# Reshaping a minibinder for a tRNA-modifying enzyme

The target is a tRNA-uridine aminocarboxypropyltransferase from Simiduia, or possibly one domain of it. The binding site combines a helical surface rich in aromatic residues and methionine with loops carrying many positive charges.

Target sequence: MRALCPHCRLSATACLCASAVPLRAATELLVLQHPDEVRHPKNTLRLARLCLPEIQVRVGESPQDFADLPQWIGSRRALLCYPDDTSATLEQVAPPELLIFIDATWRKAYKILQLNPWLQALPRCHFDAAPEGDYRLRKTSRAGGLSTLEAIAYGLNCVESADYSALNQLQALWVERMQGFMPEDVRQRYEP

Starting 64-residue minibinder: NYSKKELEMYDILMKFYELDSDDENYKEMTKEDFEELAKEVEDFENENAKLFFEMMRDLSYGDD

The binder meets the target mainly through its first helix, the loop that follows, and its third helix. Each mutant is made from the best design so far, called the parent sequence, and compared with it. All structures and outcomes here are computed rather than measured, so real binding may differ.

## 1. L19Y

Would L19Y be expected to raise or lower binding relative to the parent sequence? Lower it, most likely.

In the binder's loop, Leu19 rests against target Lys139 while its backbone hydrogen-bonds to target His40. Tyrosine finds no lasting partner, and the binder's Phe16 also lets go of target His40 and Pro41. The bulkier ring may unsettle this whole stretch.

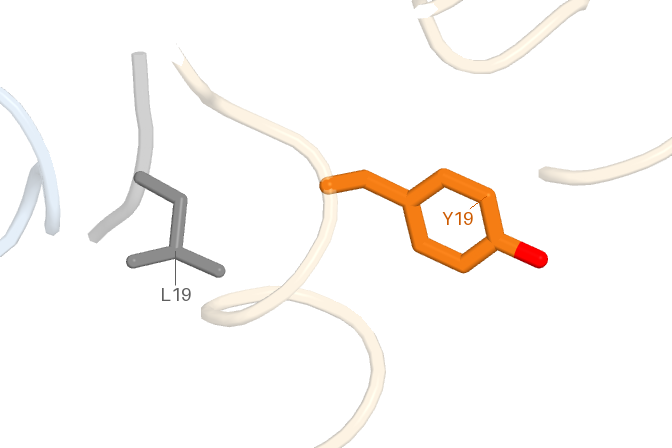
L19Y, with the old binder laid onto the new pose, the old side chain gray and the new one orange; target residues, blue in other close-ups, are too distant to appear. Here and below, any dashes link polar atoms that lie close in one sampled model; the text counts only contacts that most of the models share.

## 2. F16E, D20P and L51A

Is combining F16E, D20P and L51A favourable for binding? No, it is predicted to be unfavourable.

The new Glu16 forms salt bridges with target Lys42 and Arg138, but Pro20 gives up the aspartate's bridge to that same lysine. Binder Ala51 still meets target Phe181. The binder shifts, and its Tyr17 trades target Pro41, Lys42 and Tyr135 for other partners, a rearrangement that may outweigh the new charge pairs.

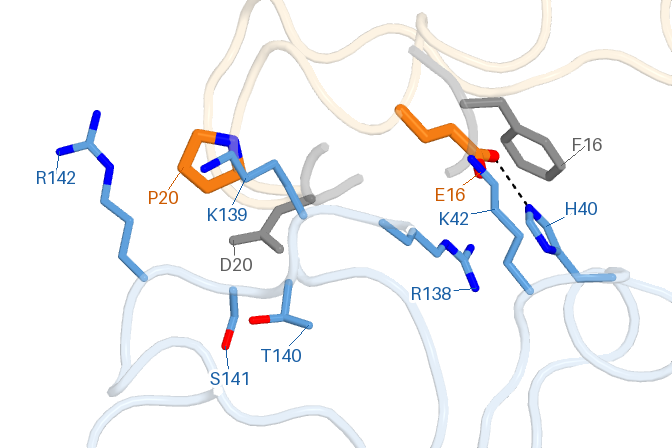
F16E and D20P near target His40, Lys42, Arg138 and Lys139, with the old binder laid onto the new pose.

## 3. E54R and L59P

Are E54R and L59P likely to strengthen binding? No, they probably weaken it greatly.

In the parent sequence, Leu59 nestles among target Leu10, Pro41 and Trp174, and Glu54 grazes target Arg2. The mutant cannot be placed reliably, so its contacts are unknown. Proline could distort the third helix, and arginine could repel the target's Arg2.

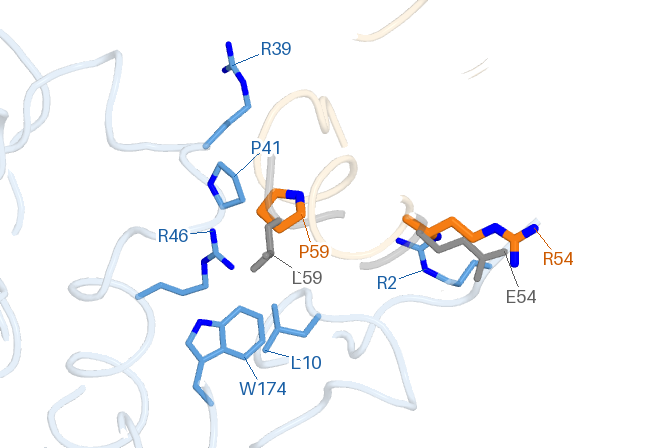
L59P and E54R with target Arg2, Leu10, Pro41, Arg46 and Trp174.

## 4. S21K and F52M

Would S21K and F52M tighten the binder's grip? No, the modelled grip weakens.

Binder Lys21 exchanges serine's hydrogen bond to target Lys108 for a salt bridge with target Asp36. Binder Met52 touches the same target residues as phenylalanine did, Met178, Phe181 and Met182, though a flexible chain may fill that space less well than a ring. Hydrogen bonds to target Trp174 and Lys139 also disappear.

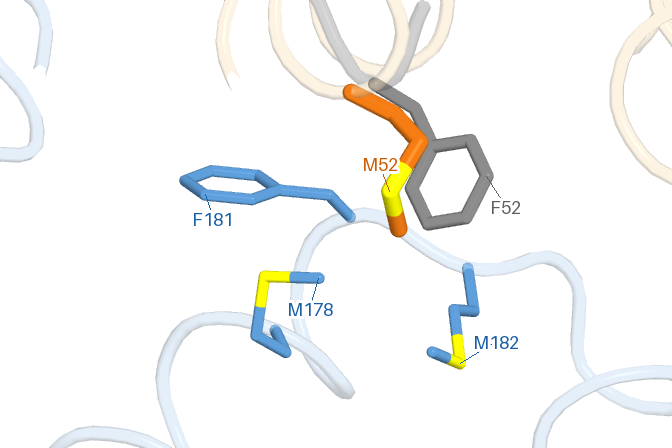
F52M beside target Met178, Phe181 and Met182.

## 5. D11W, F52W and D64E

Do D11W, F52W and D64E give stronger binding than the parent sequence? No, predicted binding weakens.

Binder Trp11 loses aspartate's salt bridge to target Arg189 and finds no steady substitute. Binder Trp52 keeps its hydrophobic neighbours, and Glu64 preserves the bridge to target Arg39. The binder moves, however, taking its Tyr2 and Leu7 off target Pro183, perhaps to accommodate the added bulk.

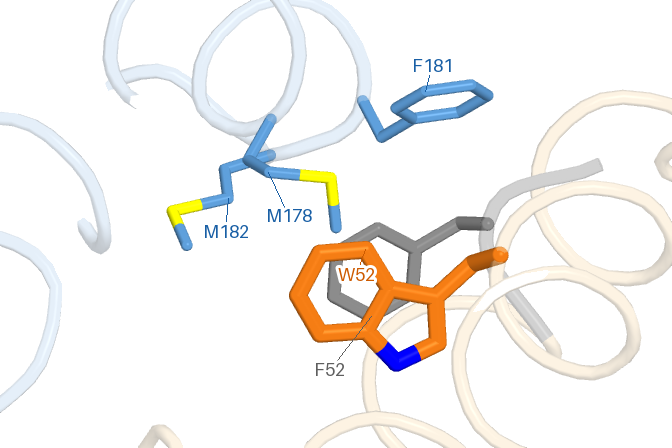
F52W beside target Met178, Phe181 and Met182.

## 6. L51N

True or false: would L51N boost affinity? True, predicted affinity goes up, and this mutant becomes the parent sequence.

Both leucine and asparagine lean on target Phe181 from the binder's third helix. Elsewhere, a salt bridge to target Arg189 and a hydrogen bond to target Trp174 are lost, so the contacts do not explain the gain. A smaller, polar side chain may simply suit this spot.

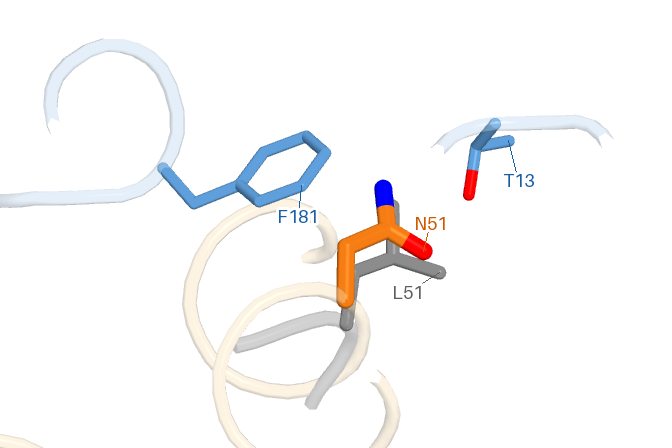
L51N with target Thr13 and Phe181.

## 7. M14R, E18K and L59V

Should M14R, E18K and L59V raise or lower binding? Lower it sharply, according to the prediction.

On the binder's first helix, Arg14 swaps methionine's packing against target Met182 and Tyr190 for a hydrogen bond to the backbone of target Val186. Binder Lys18 loses glutamate's hold on target Lys139 and Tyr190, while Val59 no longer reaches target Pro41 or Trp174. The binder shifts, plausibly because extra positive charge fits poorly beside an already basic surface.

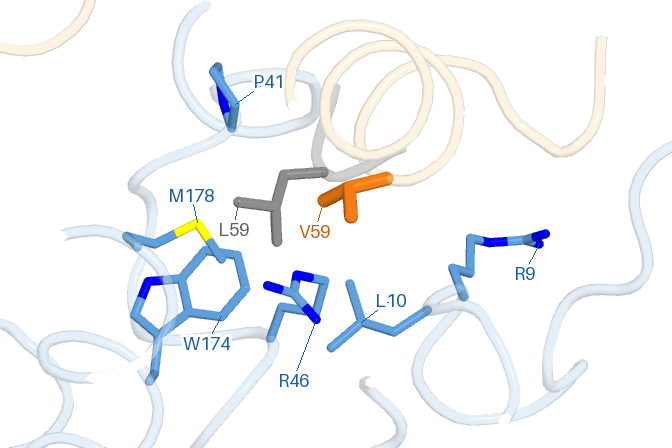
L59V with target Leu10, Pro41, Arg46 and Trp174.

## 8. F52M, E54G and Y61F

Do F52M, E54G and Y61F make a favourable change? No, the computed effect is strongly unfavourable.

These third-helix positions normally engage the target's Met178–Phe181–Met182 patch, Arg2 and Arg39, respectively. No trustworthy arrangement emerges for the mutant. Glycine cannot keep glutamate's salt bridge to target Arg2 and may loosen the helix, but its effect cannot be separated from the other two.

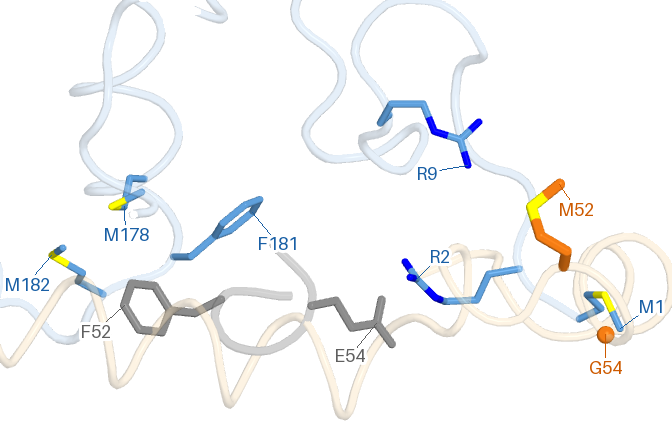
F52M and E54G laid onto the earlier design's pose, with target Arg2, Met178, Phe181 and Met182.

## 9. L19Y and D22E

Is L19Y with D22E likely to strengthen binding? No, it probably weakens it.

This time binder Tyr19 reaches target Lys139 and Thr140, but again loses its backbone hydrogen bond to target His40. Binder Glu22 leaves target Thr105 for a salt bridge with target Arg107. Both Tyr19 mutants fare worse, suggesting that this loop position accommodates the ring poorly.

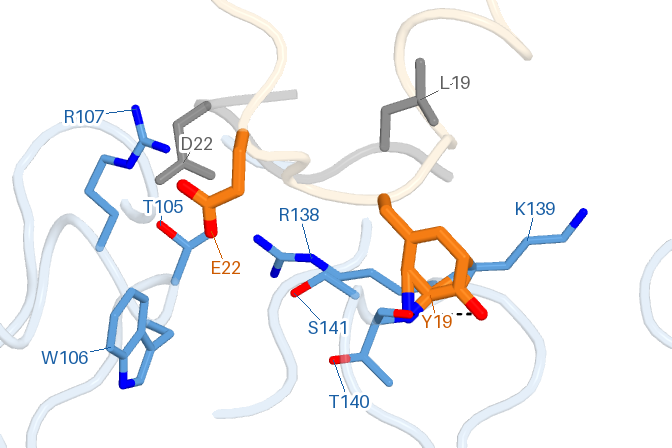
D22E and L19Y with target Thr105, Arg107, Lys139 and Thr140.

## 10. N48D and L59A

Would N48D and L59A strengthen the binder's grip? Yes, modelled binding is stronger, and both replacements are carried forward.

Binder Asp48 lies against target Phe181, as asparagine did, and its charge may complement the basic site. Binder Ala59 retains target Pro41 and Trp174 while releasing target Leu10 and Arg46. Binder Tyr10 picks up target Val186, but other first-helix contacts fade, so there is no clear structural explanation, and neither replacement can take sole credit.

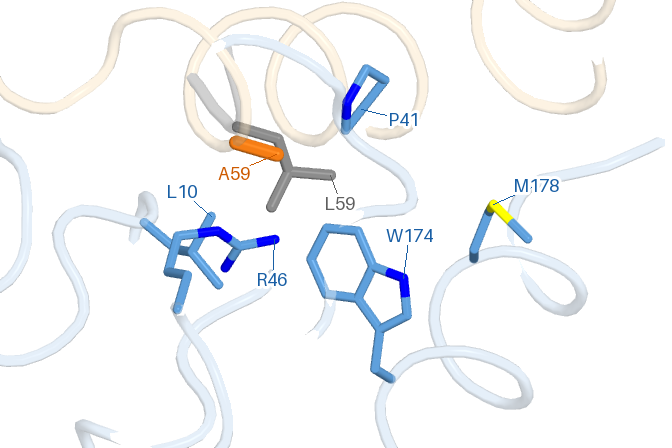
L59A with target Leu10, Pro41, Arg46 and Trp174.

## 11. D22W, F52R and A59K

Do D22W, F52R and A59K bring stronger binding than the parent sequence? No, predicted binding is far weaker.

The mutant has no dependable docking position. In the parent sequence, Phe52 and Ala59 face hydrophobic target residues, including Phe181 and Trp174, where burying charges would probably be costly. Tryptophan also removes the acid that pairs binder Asp22 with target Lys108.

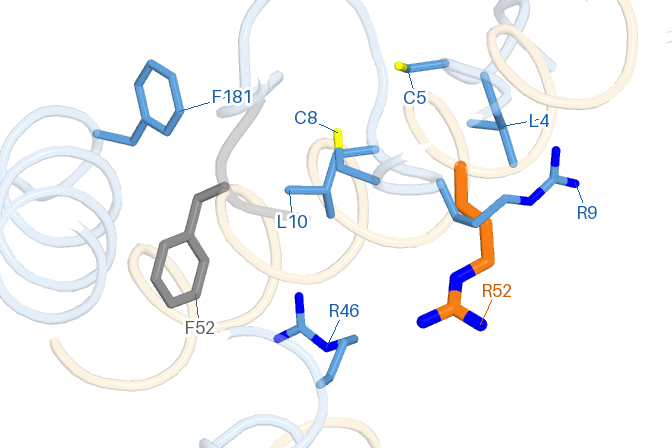
F52R laid onto the earlier design's pose, with target Leu4, Arg9, Leu10, Arg46 and Phe181.

## 12. S21P and Y61F

True or false: would S21P and Y61F boost affinity? False, computed affinity goes down.

Binder Pro21 replaces serine's hydrogen bond to target Lys108 with packing against target Thr105. Binder Phe61 sits against target Arg39 just as tyrosine did. The cost may be indirect, since binder Phe16 loses target Pro41, and binder Tyr17 loses target Lys42 and Met178.

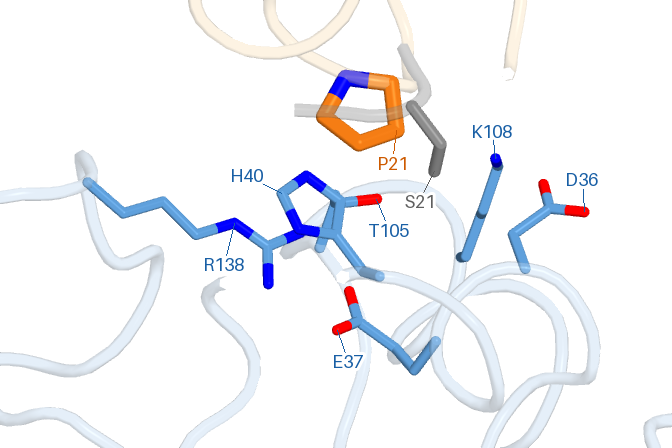
S21P with target Asp36, His40, Thr105 and Lys108.

## 13. E47K and Y61F

Would E47K and Y61F be expected to raise or lower binding? Most likely lower it, and by a wide margin.

Reversing the charge of Glu47, on the binder's third helix, removes its salt bridge to target Arg2 and leaves lysine without a stable partner. Binder Phe61 keeps target Arg39, while binder Leu19 loses its backbone bond to target His40. The charge reversal is a plausible cause, although Y61F could contribute, as every mutant carrying it fares worse.

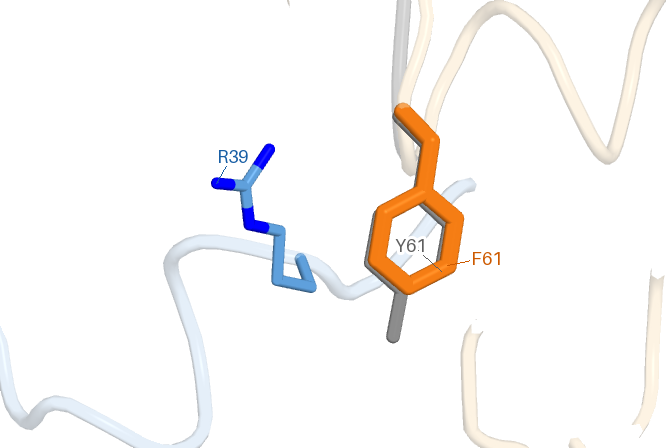
Y61F beside target Arg39.

## 14. E18Y, S21P and E54H

Is the combination of E18Y, S21P and E54H favourable? Yes, it is predicted to be, and all three enter the parent sequence.

Binder Glu18 touches only target Tyr190. Tyrosine adds target Leu137, Arg138 and Lys139, including a backbone-to-backbone hydrogen bond with the lysine, so its broad ring seems to bridge a target loop and helix. Binder His54 holds target Arg2 through a hydrogen bond in place of a salt bridge. Binder Pro21 gives up target Lys108 and only brushes target Thr105.

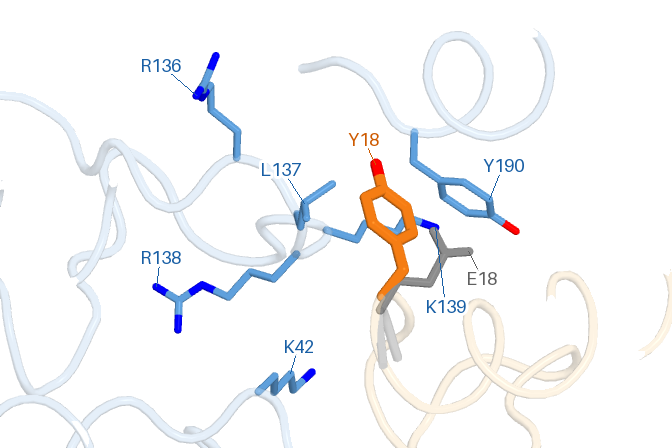
E18Y with target Leu137, Arg138, Lys139 and Tyr190.

## 15. Y18H

Is Y18H likely to strengthen binding? No, it probably weakens it.

Binder His18 stays with target Tyr190 and hydrogen-bonds to its backbone, but loses the target's Leu137–Lys139 stretch. Binder Phe16 also comes away from target His40 and Pro41. This lone replacement supports a role for tyrosine itself, whose larger ring may span a gap that histidine cannot.

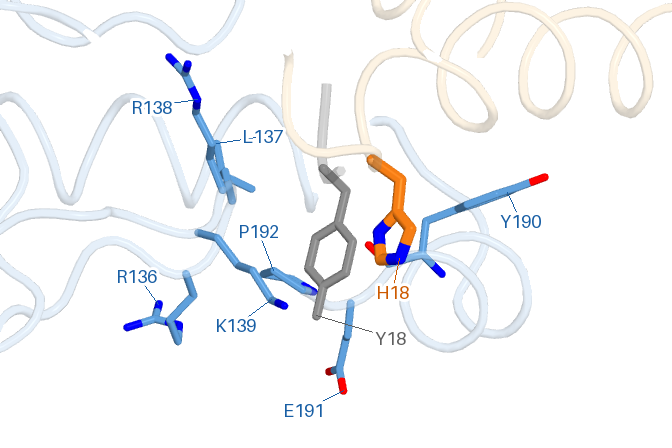
Y18H with target Leu137, Arg138, Lys139 and Tyr190.

## 16. D20F, A49V and R57Q

Would D20F, A49V and R57Q firm up the grip? No, it is expected to loosen.

Binder Phe20 reaches target His40 and Thr105, whereas aspartate only skims target Ser141. Binder Gln57 turns a close approach of like charges into a hydrogen bond with target Arg2, and Val49, like alanine, hardly meets target Phe181. These changes look harmless or helpful, but binder Tyr17 loses target Tyr135 and Leu137, which may matter more.

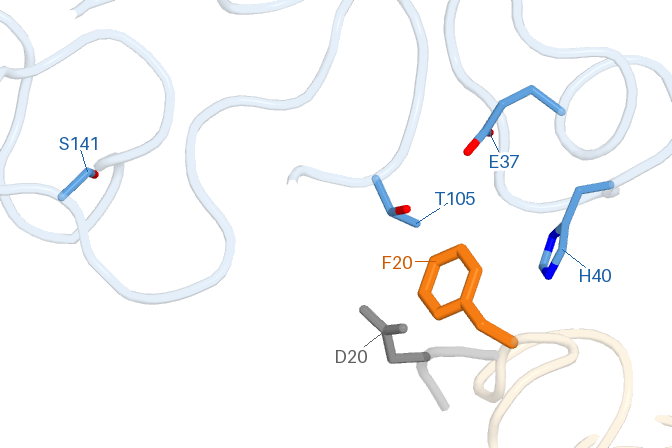
D20F with target Glu37, His40, Thr105 and Ser141.

## 17. M14V and M55W

Do M14V and M55W produce stronger binding than the parent sequence? No, modelled binding is much weaker.

The binder's shorter Val14 keeps target Tyr190 but loses target Met182. Binder Trp55 retains methionine's partners, target Ala14, Trp174, Met178 and Phe181, but drops target Arg177. Meanwhile, binder Tyr18 detaches from target Arg138 and Lys139. Shrinking one methionine while enlarging another may upset how the two helices sit.

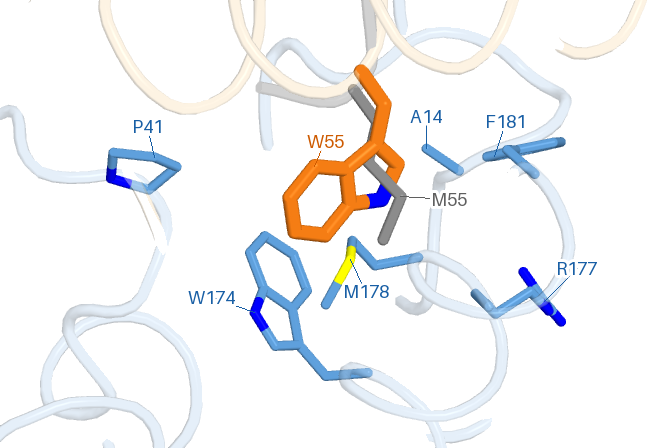
M55W with target Ala14, Trp174, Arg177, Met178 and Phe181.

## What this target wants from a binder

The best design is mutant 14, which carries E18Y, S21P, N48D, L51N, E54H and L59A. It is predicted to bind far better than the starting design, and its interface is modelled with confidence.

Final sequence: NYSKKELEMYDILMKFYYLDPDDENYKEMTKEDFEELAKEVEDFENEDAKNFFHMMRDASYGDD

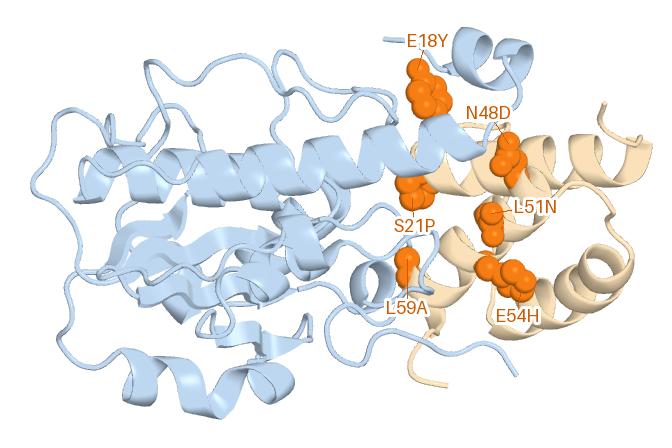
The final complex, with the target pale blue, the binder pale orange and side chains that differ from the start as orange spheres.

The predictions favour a hydrophobic centre, with binder Tyr10, Met14, Phe52 and Met55 covering the target's surface around Met178, Phe181 and Met182. Binder Phe16 and Tyr17 hold the target's His40–Lys42 loop, while Tyr18 links target Leu137–Lys139 to Tyr190. Single replacements give the firmest preferences on the binder: tyrosine over histidine at 18, leucine over tyrosine at 19, and asparagine over leucine at 51. A small alanine suffices at 59.

Around that centre, the predictions favour acidic or polar partners for the target's basic loops. Binder Asp22, Asp23, Asp58 and Asp63 pair with target Arg107, Lys139, Arg2 and Arg9, respectively, and binder His54 also hydrogen-bonds to target Arg2.

The cautions are less certain because they come from combined replacements. The predictions argue against adding lysine or arginine at the interface, putting proline or glycine into the third helix, and replacing the binder's Met14, Phe52, Met55 or Tyr61. They favour keeping the end of the first helix seated against the target over collecting new contacts at its expense.